The target is a heavy-metal-associated domain-containing protein from Phycisphaerae.

Target sequence: MSTDVSKDQLVLIAIQGMHCHKCEIAITKALSAIPGVFEVEVDFNSGQASVLFDASRVQVSHLVAAVNDTGYQTTGFTQREAV

Starting nanobody, numbered sequentially along the chain: DVQLVESGGGLVQAGGSLRLSCAASGFTISSYLMYWGRQAPGKGREWVSGIFAKSGRAYYASSVKGRFTISRDNAKNTLYLQMNNLKPEDTALYYCATDIKDLSLGGPLVEYWGQGTQVTVSS

Here is the predicted structure of the unmutated complex.
């Protein structure tokens, strides 16, 4: 059973309009609450959220929706699979 | 502007060790998820290891976990990969990479990587 590669995926979500630490906290909280999300980092300087998740439990569309529900627009994402 | 330069590769016997470095410029690595990948001859690119920007939590492919350690020095804007107990199947071009939002294209993520450093492990 693989716990860190074959099922784990990383998504980077581009987020418009983050200007402060409060934005980071809100988005981090929304993403971290999703079952199957292992790690979340949000940085307003880069305008990105990095999310490590279990692709068998969570779809990227759910992660994007969670960001949008905080009131911030997503402008794209890039998903990487572990090999 | 954005540049990633890998170094530290070479020829090493199986069981040996190497430490790779990735000097970054044009951006601050402490705000970005950084990762190492590799490409063996005739194969596609493979994820090796990543490190989260704020927490510094490391993520590894199962094939290297326990043998490789990713780390960074934010003051030097440099990413590292310590490779121990190297095996012939670790032979590859190793590169560091990140994704950066490209504001000139309306904000899509663009993947950047360096030209890589060759690691060759002989039996």
């Amino acid at each position: 059973m693989s716990t860190d590669v074959s099922k784990d995926q990383l998504v980077l979500i581009a987020i418009q309009g983050m200007h402060c630490h409060k934005c980071e906290i809100a988005i981090t909280k929304a993403l971290s609450a999703i079952p199957g999300v292992f790690e979340v980092e949000v940085d307003f300087n880069s305008g990105q959220a990095s999310v490590l998740f279990d692709a068998s439990r969570v779809q990227v569309s759910h992660l994007v929706a969670a960001v949008n529900d905080t009131g911030y627009q997503t402008t794209g994402f890039t998903q990487r699979e572990a090999v | 502007d954005v540049q990633l330069v890998e170094s530290g590769g070479g020829l090493v016997q199986a069981g040996g060790s190497l430490r790779l470095s990735c000097a970054a410029s044009g951006f601050t690595i402490s705000s970005y998820l950084m990762y190492w990948g590799r490409q063996a001859p005739g194969k596609g690119r493979e994820w090796v290891s990543g490190i989260f920007a704020k927490s510094g939590r490391a993520y590894y492919a199962s094939s290297v976990k326990g043998r490789f350690t990713i780390s960074r020095d934010n003051a030097k804007n440099t990413l590292y990969l310590q490779m121990n107990n190297l095996k012939p199947e670790d032979t590859a071009l190793y590169y560091c990479a990140t994704d950066i939002k490209d504001l000139s294209l309306g904000g899509p993520l663009v993947e950047y990587w360096g030209q890589g450093t060759q690691v060759t492990v002989s039996s």

All structures and binding effects here are computed predictions, not laboratory measurements.

Round 1 tries D99S in CDR3. The binder's aspartate rests on target L12, hydrogen-bonds through its backbone to Q48 and forms a salt bridge with R80. Predicted affinity declines from the running best, which is the starting design. The model cannot place the variant with confidence, plausibly because neutral serine cannot pair with the arginine's charge.

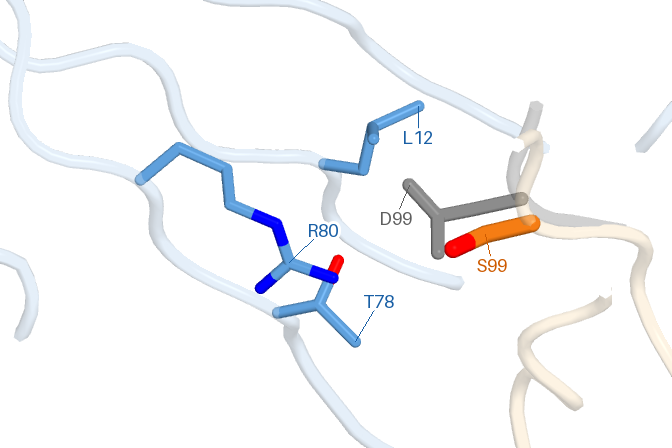
D99S beside target L12, T78 and R80, with the old side chain gray, the new one orange and target residues blue. Only one of the repeated predictions is pictured each time, with dashes for its possible hydrogen bonds; the text follows the consensus of the predictions, so the two can differ.

Round 2 is Y32H in CDR1, where the tyrosine lies against target S46 and Q48. With Y32H, the nanobody is predicted to bind less tightly. No reliable pose emerges; the smaller, more polar ring may cover this patch less well.

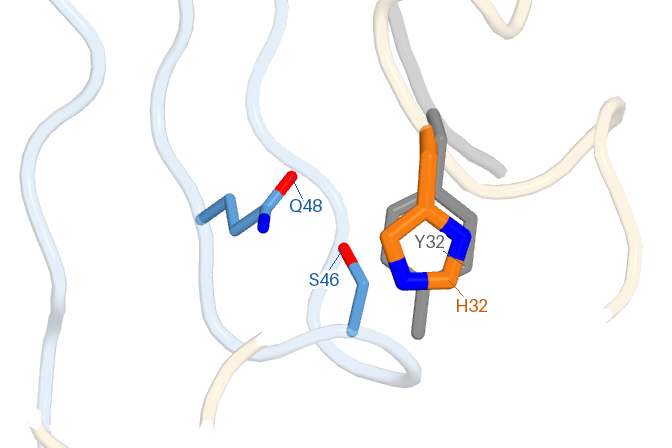
Y32H beside target S46 and Q48.

Round 3 replaces the same tyrosine over target S46 and Q48, this time with Y32R. Taken alone, this variant may well bind less tightly than the running best, according to the model. Its placement is uncertain, and a flexible, charged chain is perhaps a poor stand-in for a flat ring.

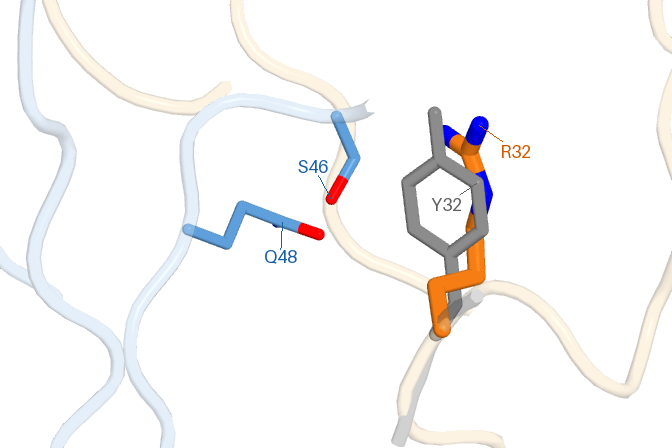
Y32R beside target S46 and Q48.

Round 4 combines S31T/Y35F in CDR1. The serine's backbone hydrogen-bonds to target S46, and the tyrosine hydrogen-bonds to target R80. After both substitutions, the binder is expected to hold on more loosely than the running best. The new contacts are unresolved. Losing the tyrosine hydroxyl is a reasonable suspect, but the effect of the branched threonine cannot be separated from it.

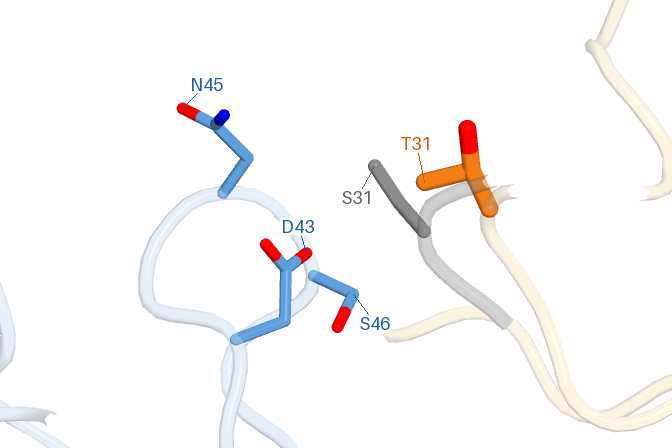
S31T near target D43, N45 and S46.

Round 5 tests L33V, shortening a CDR1 leucine that touches target L10 and L12. Computed affinity falls below the running best. There is no dependable structure to inspect, though valine's shorter reach may cost hydrophobic contact that this version of the binder needs.

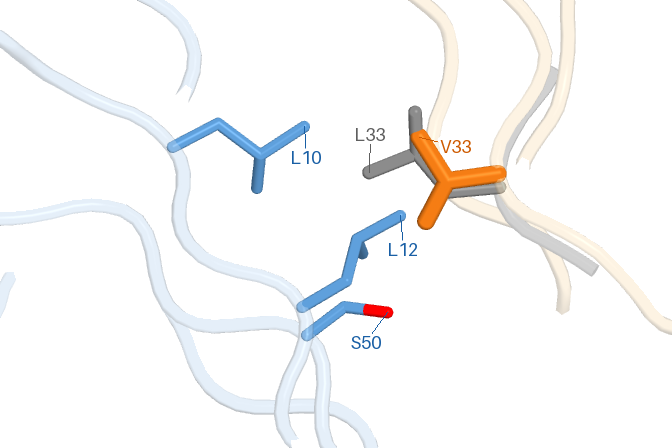
L33V near target L10, L12 and S50.

Round 6 makes Y59N in CDR2, where the ring sits against target V5, L52 and A82. With Y59N, modelled binding appears weaker. The variant has no clear docking position, and a small polar amide probably suits these nonpolar neighbors poorly.

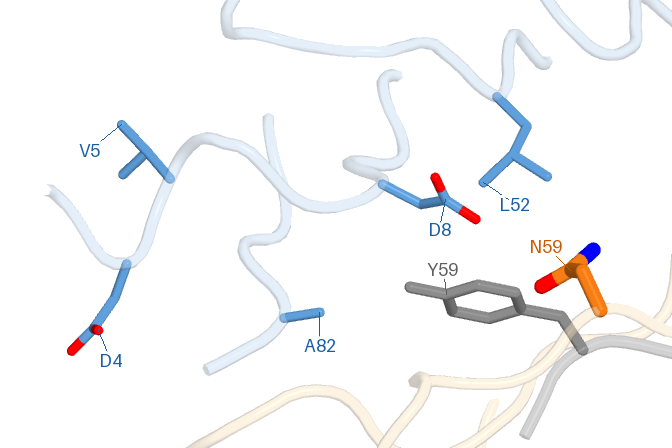
Y59N among target D4, V5, D8, L52 and A82.

Round 7 tries F52V in CDR2. The phenylalanine spans the target's strand residues L10, E39, E41 and S50. On its own, F52V is predicted to bind less tightly than the running best. The model settles on no trustworthy arrangement, possibly because valine cannot cover so broad a surface.

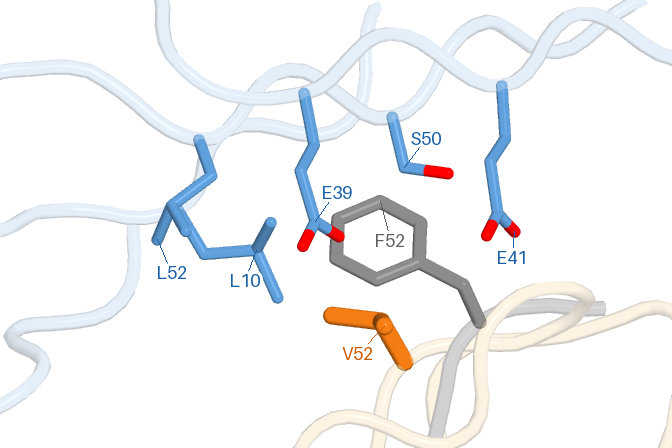
F52V among target L10, E39, E41, S50 and L52.

Round 8 tests P108H at a CDR3 proline with no consistent target contact. After P108H, the binder is predicted to hold on more tightly than the running best. The histidine hydrogen-bonds to the backbone of target T75, something proline has no donor for. That added anchor likely explains the gain, and P108H is carried forward.

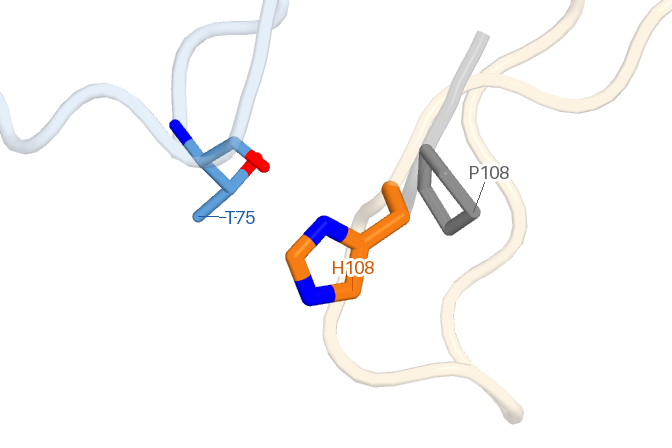
P108H beside target T75.

Round 9 pairs Y32R/K54H. Binder Y32 touches target S46 and Q48. K54, in CDR2, forms a salt bridge with target E24, lies along E41 and D43, and makes backbone-mediated hydrogen bonds with E41 and V42. Predicted affinity drops far below the running best, and the pose is unreliable. Y32R was already unfavorable in the starting design, and removing a positive charge from an acidic patch may compound the damage.

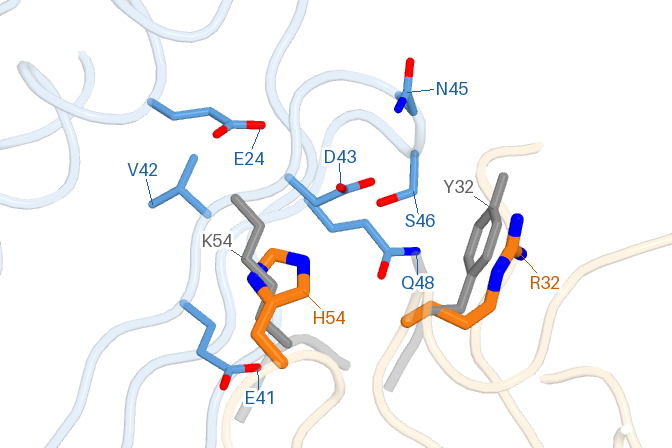
Y32R/K54H with target E24, E41, V42, D43, N45, S46 and Q48.

Round 10 tries Y32Q at the tyrosine covering target S46 and Q48. With Y32Q, the binder appears to bind less tightly in the model. Glutamine only grazes those residues, while binder S31 loses its backbone hydrogen bond to target S46 and binder Y59 loses contact with target L52. The tyrosine's bulk may help seat the surrounding interface.

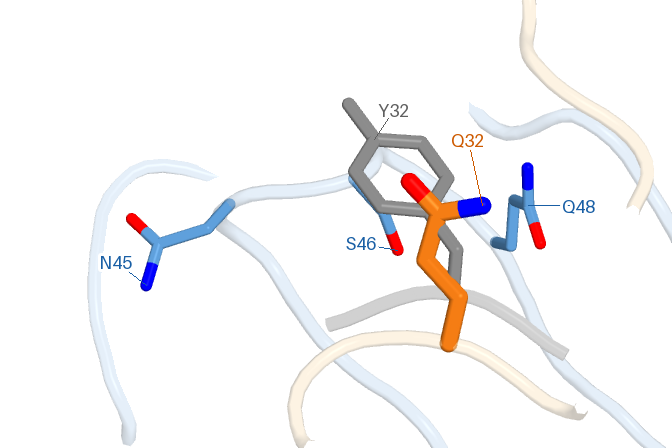
Y32Q near target N45, S46 and Q48.

Round 11 makes K54L, replacing the lysine that pairs with target E24 and contacts E41, V42 and D43. Taken alone, this substitution is expected to weaken binding relative to the running best. The contacts cannot be read with confidence, but leucine has no charge to offer these carboxylates, which is the likely problem.

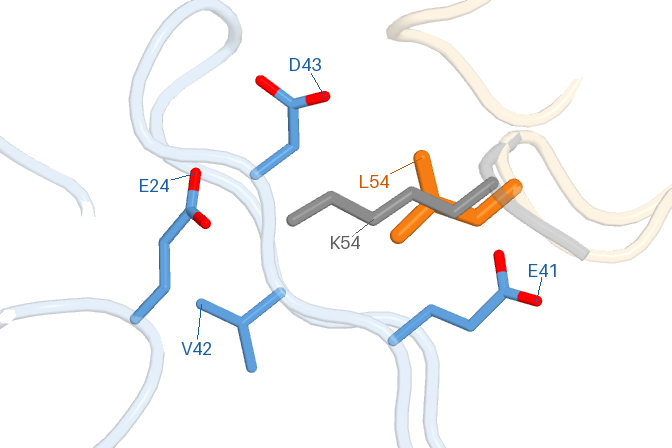
K54L near target E24, E41, V42 and D43.

Round 12 tests F52H at the ring lying across target L10, E39, E41 and S50. After F52H, the predicted hold is far looser than that of the running best. No convincing complex forms in the model. Together with F52V, this suggests that the site wants both size and hydrophobicity, and that aromaticity alone is insufficient.

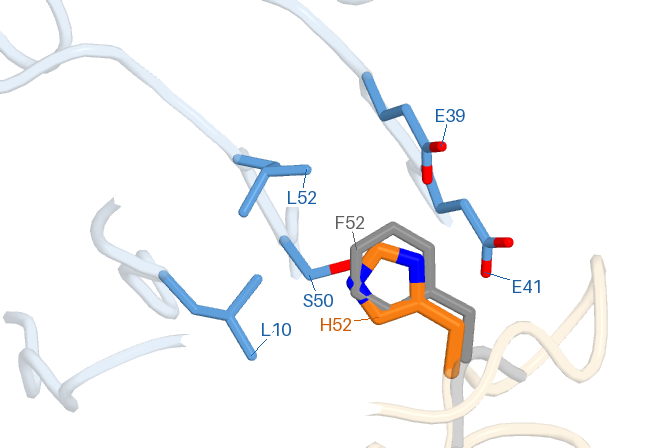
F52H among target L10, E39, E41, S50 and L52.

Round 13 combines S31H/L33V in CDR1. In the running best, the serine's backbone bonds to target S46 and the leucine touches target L10. Predicted affinity improves, and both substitutions join P108H. Binder H31 keeps the backbone bond, leans on target D43 and N45, and hydrogen-bonds to D43. Binder V33 touches target L12, while binder Y32 loses contact with target Q48. The histidine's added reach is a tempting explanation, since L33V fared worse alone. However, that test lacked P108H, and S31H is never tried separately, so the credit belongs to the pair.

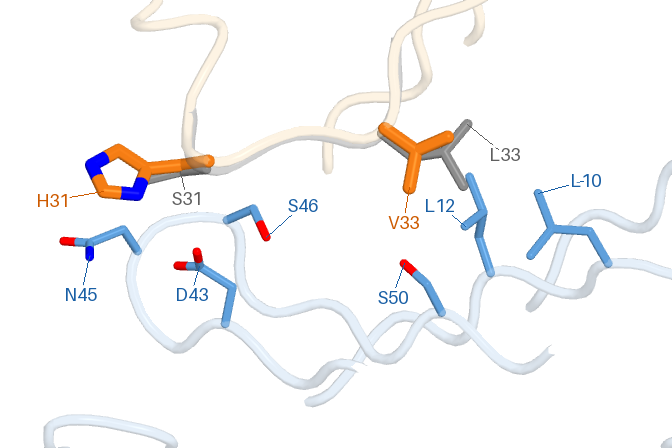
S31H/L33V with target L10, L12, D43, N45, S46 and S50.

Round 14 tries A53P in CDR2, where the alanine's backbone hydrogen-bonds to target E41. With A53P, the nanobody is predicted to bind more tightly, so the proline stays. It gives up that bond and only brushes target E41 and S50, so the contacts do not explain the gain. Proline may stiffen the loop in a useful shape.

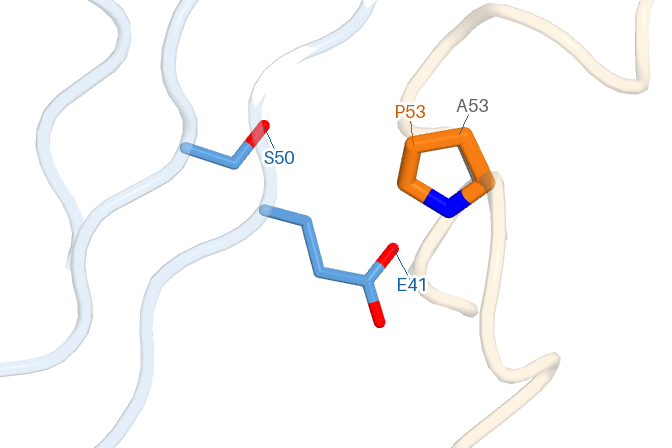
A53P beside target E41 and S50.

Round 15 makes R57N in CDR2, replacing an arginine that lies against target E39 and forms a salt bridge with it. By prediction, this variant may well bind more tightly than the running best, and it is kept. Asparagine hydrogen-bonds to E39. Elsewhere, binder Y32 regains target Q48, binder Y35 gains target L10, binder Y59 trades target L10 for V5, and binder V33 loses target L12. The shorter side chain may let the tyrosines settle more favorably.

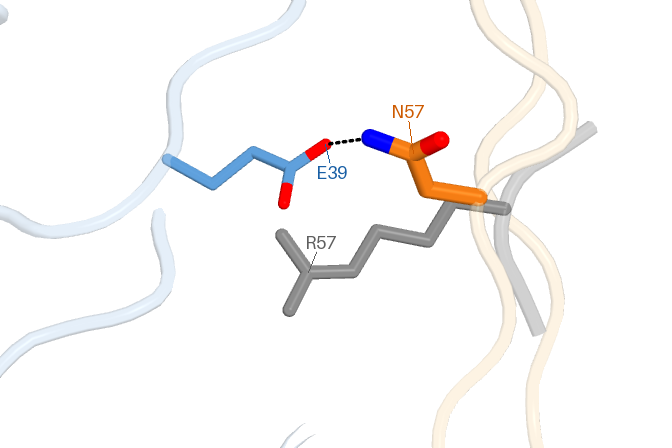
R57N beside target E39.

Round 16 tests Y35I in CDR1. The tyrosine now touches target L10 and R80 and hydrogen-bonds to R80. After Y35I, the modelled hold is looser than that of the running best. Isoleucine still touches R80 but loses L10 and the hydrogen bond, which probably accounts for part of the decline. Binder V33 and D99 pick up target L12 and T78, respectively, but binder Y32 loses target Q48 and binder Y59 loses target V5 and V83.

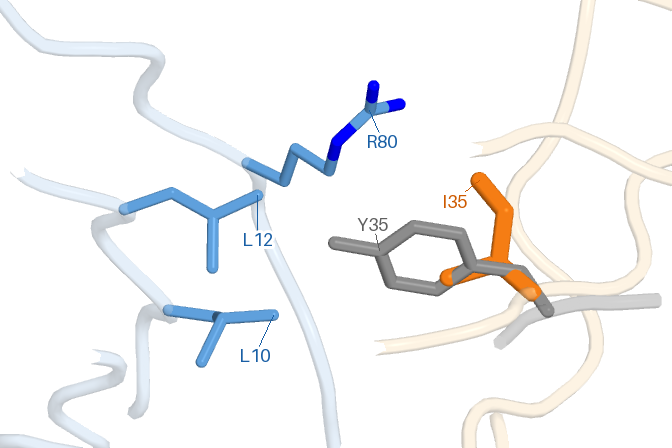
Y35I near target L10, L12 and R80.

The best design overall is S31H/L33V/A53P/R57N/P108H. It is predicted to bind far better than the start, with a confidently modelled interface.

Final sequence: DVQLVESGGGLVQAGGSLRLSCAASGFTISHYVMYWGRQAPGKGREWVSGIFPKSGNAYYASSVKGRFTISRDNAKNTLYLQMNNLKPEDTALYYCATDIKDLSLGGHLVEYWGQGTQVTVSS

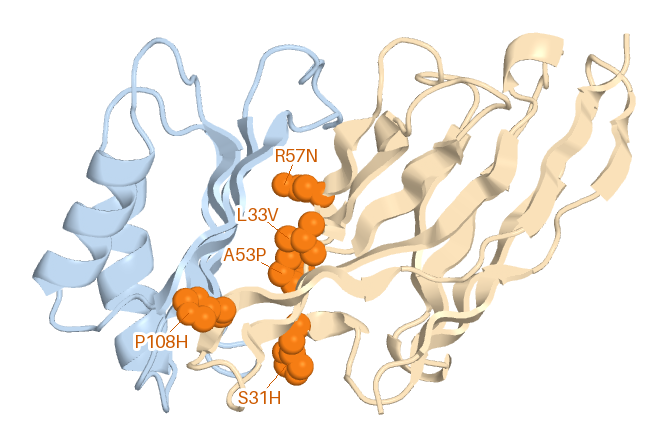
The final complex, with the target pale blue, the binder pale orange and side chains that differ from the start as orange spheres.

Against this target, the predictions favor large aromatics on the binder: F52 over the target's L10, E39, E41 and S50, Y32 on its S46 and Q48, Y35 on its L10 and R80, and Y59 on its V5, A82 and V83. They also favor complementary charges, with binder K54 facing target E24 and D43, and binder D99 facing target R80. At target E39, a short neutral hydrogen-bond partner, binder N57, is preferred to arginine.

Around that core, the predictions favor histidine at binder position 108 to reach the target's T75 backbone, proline at binder position 53, and binder H31 by target D43 and N45 when accompanied by binder V33. Binder W47, S55, K101, G107 and L109 also contact the target, but their alternatives are untested. The changes to avoid, on these predictions, are swapping the interface aromatics for smaller or more polar side chains and neutralizing binder K54 or D99.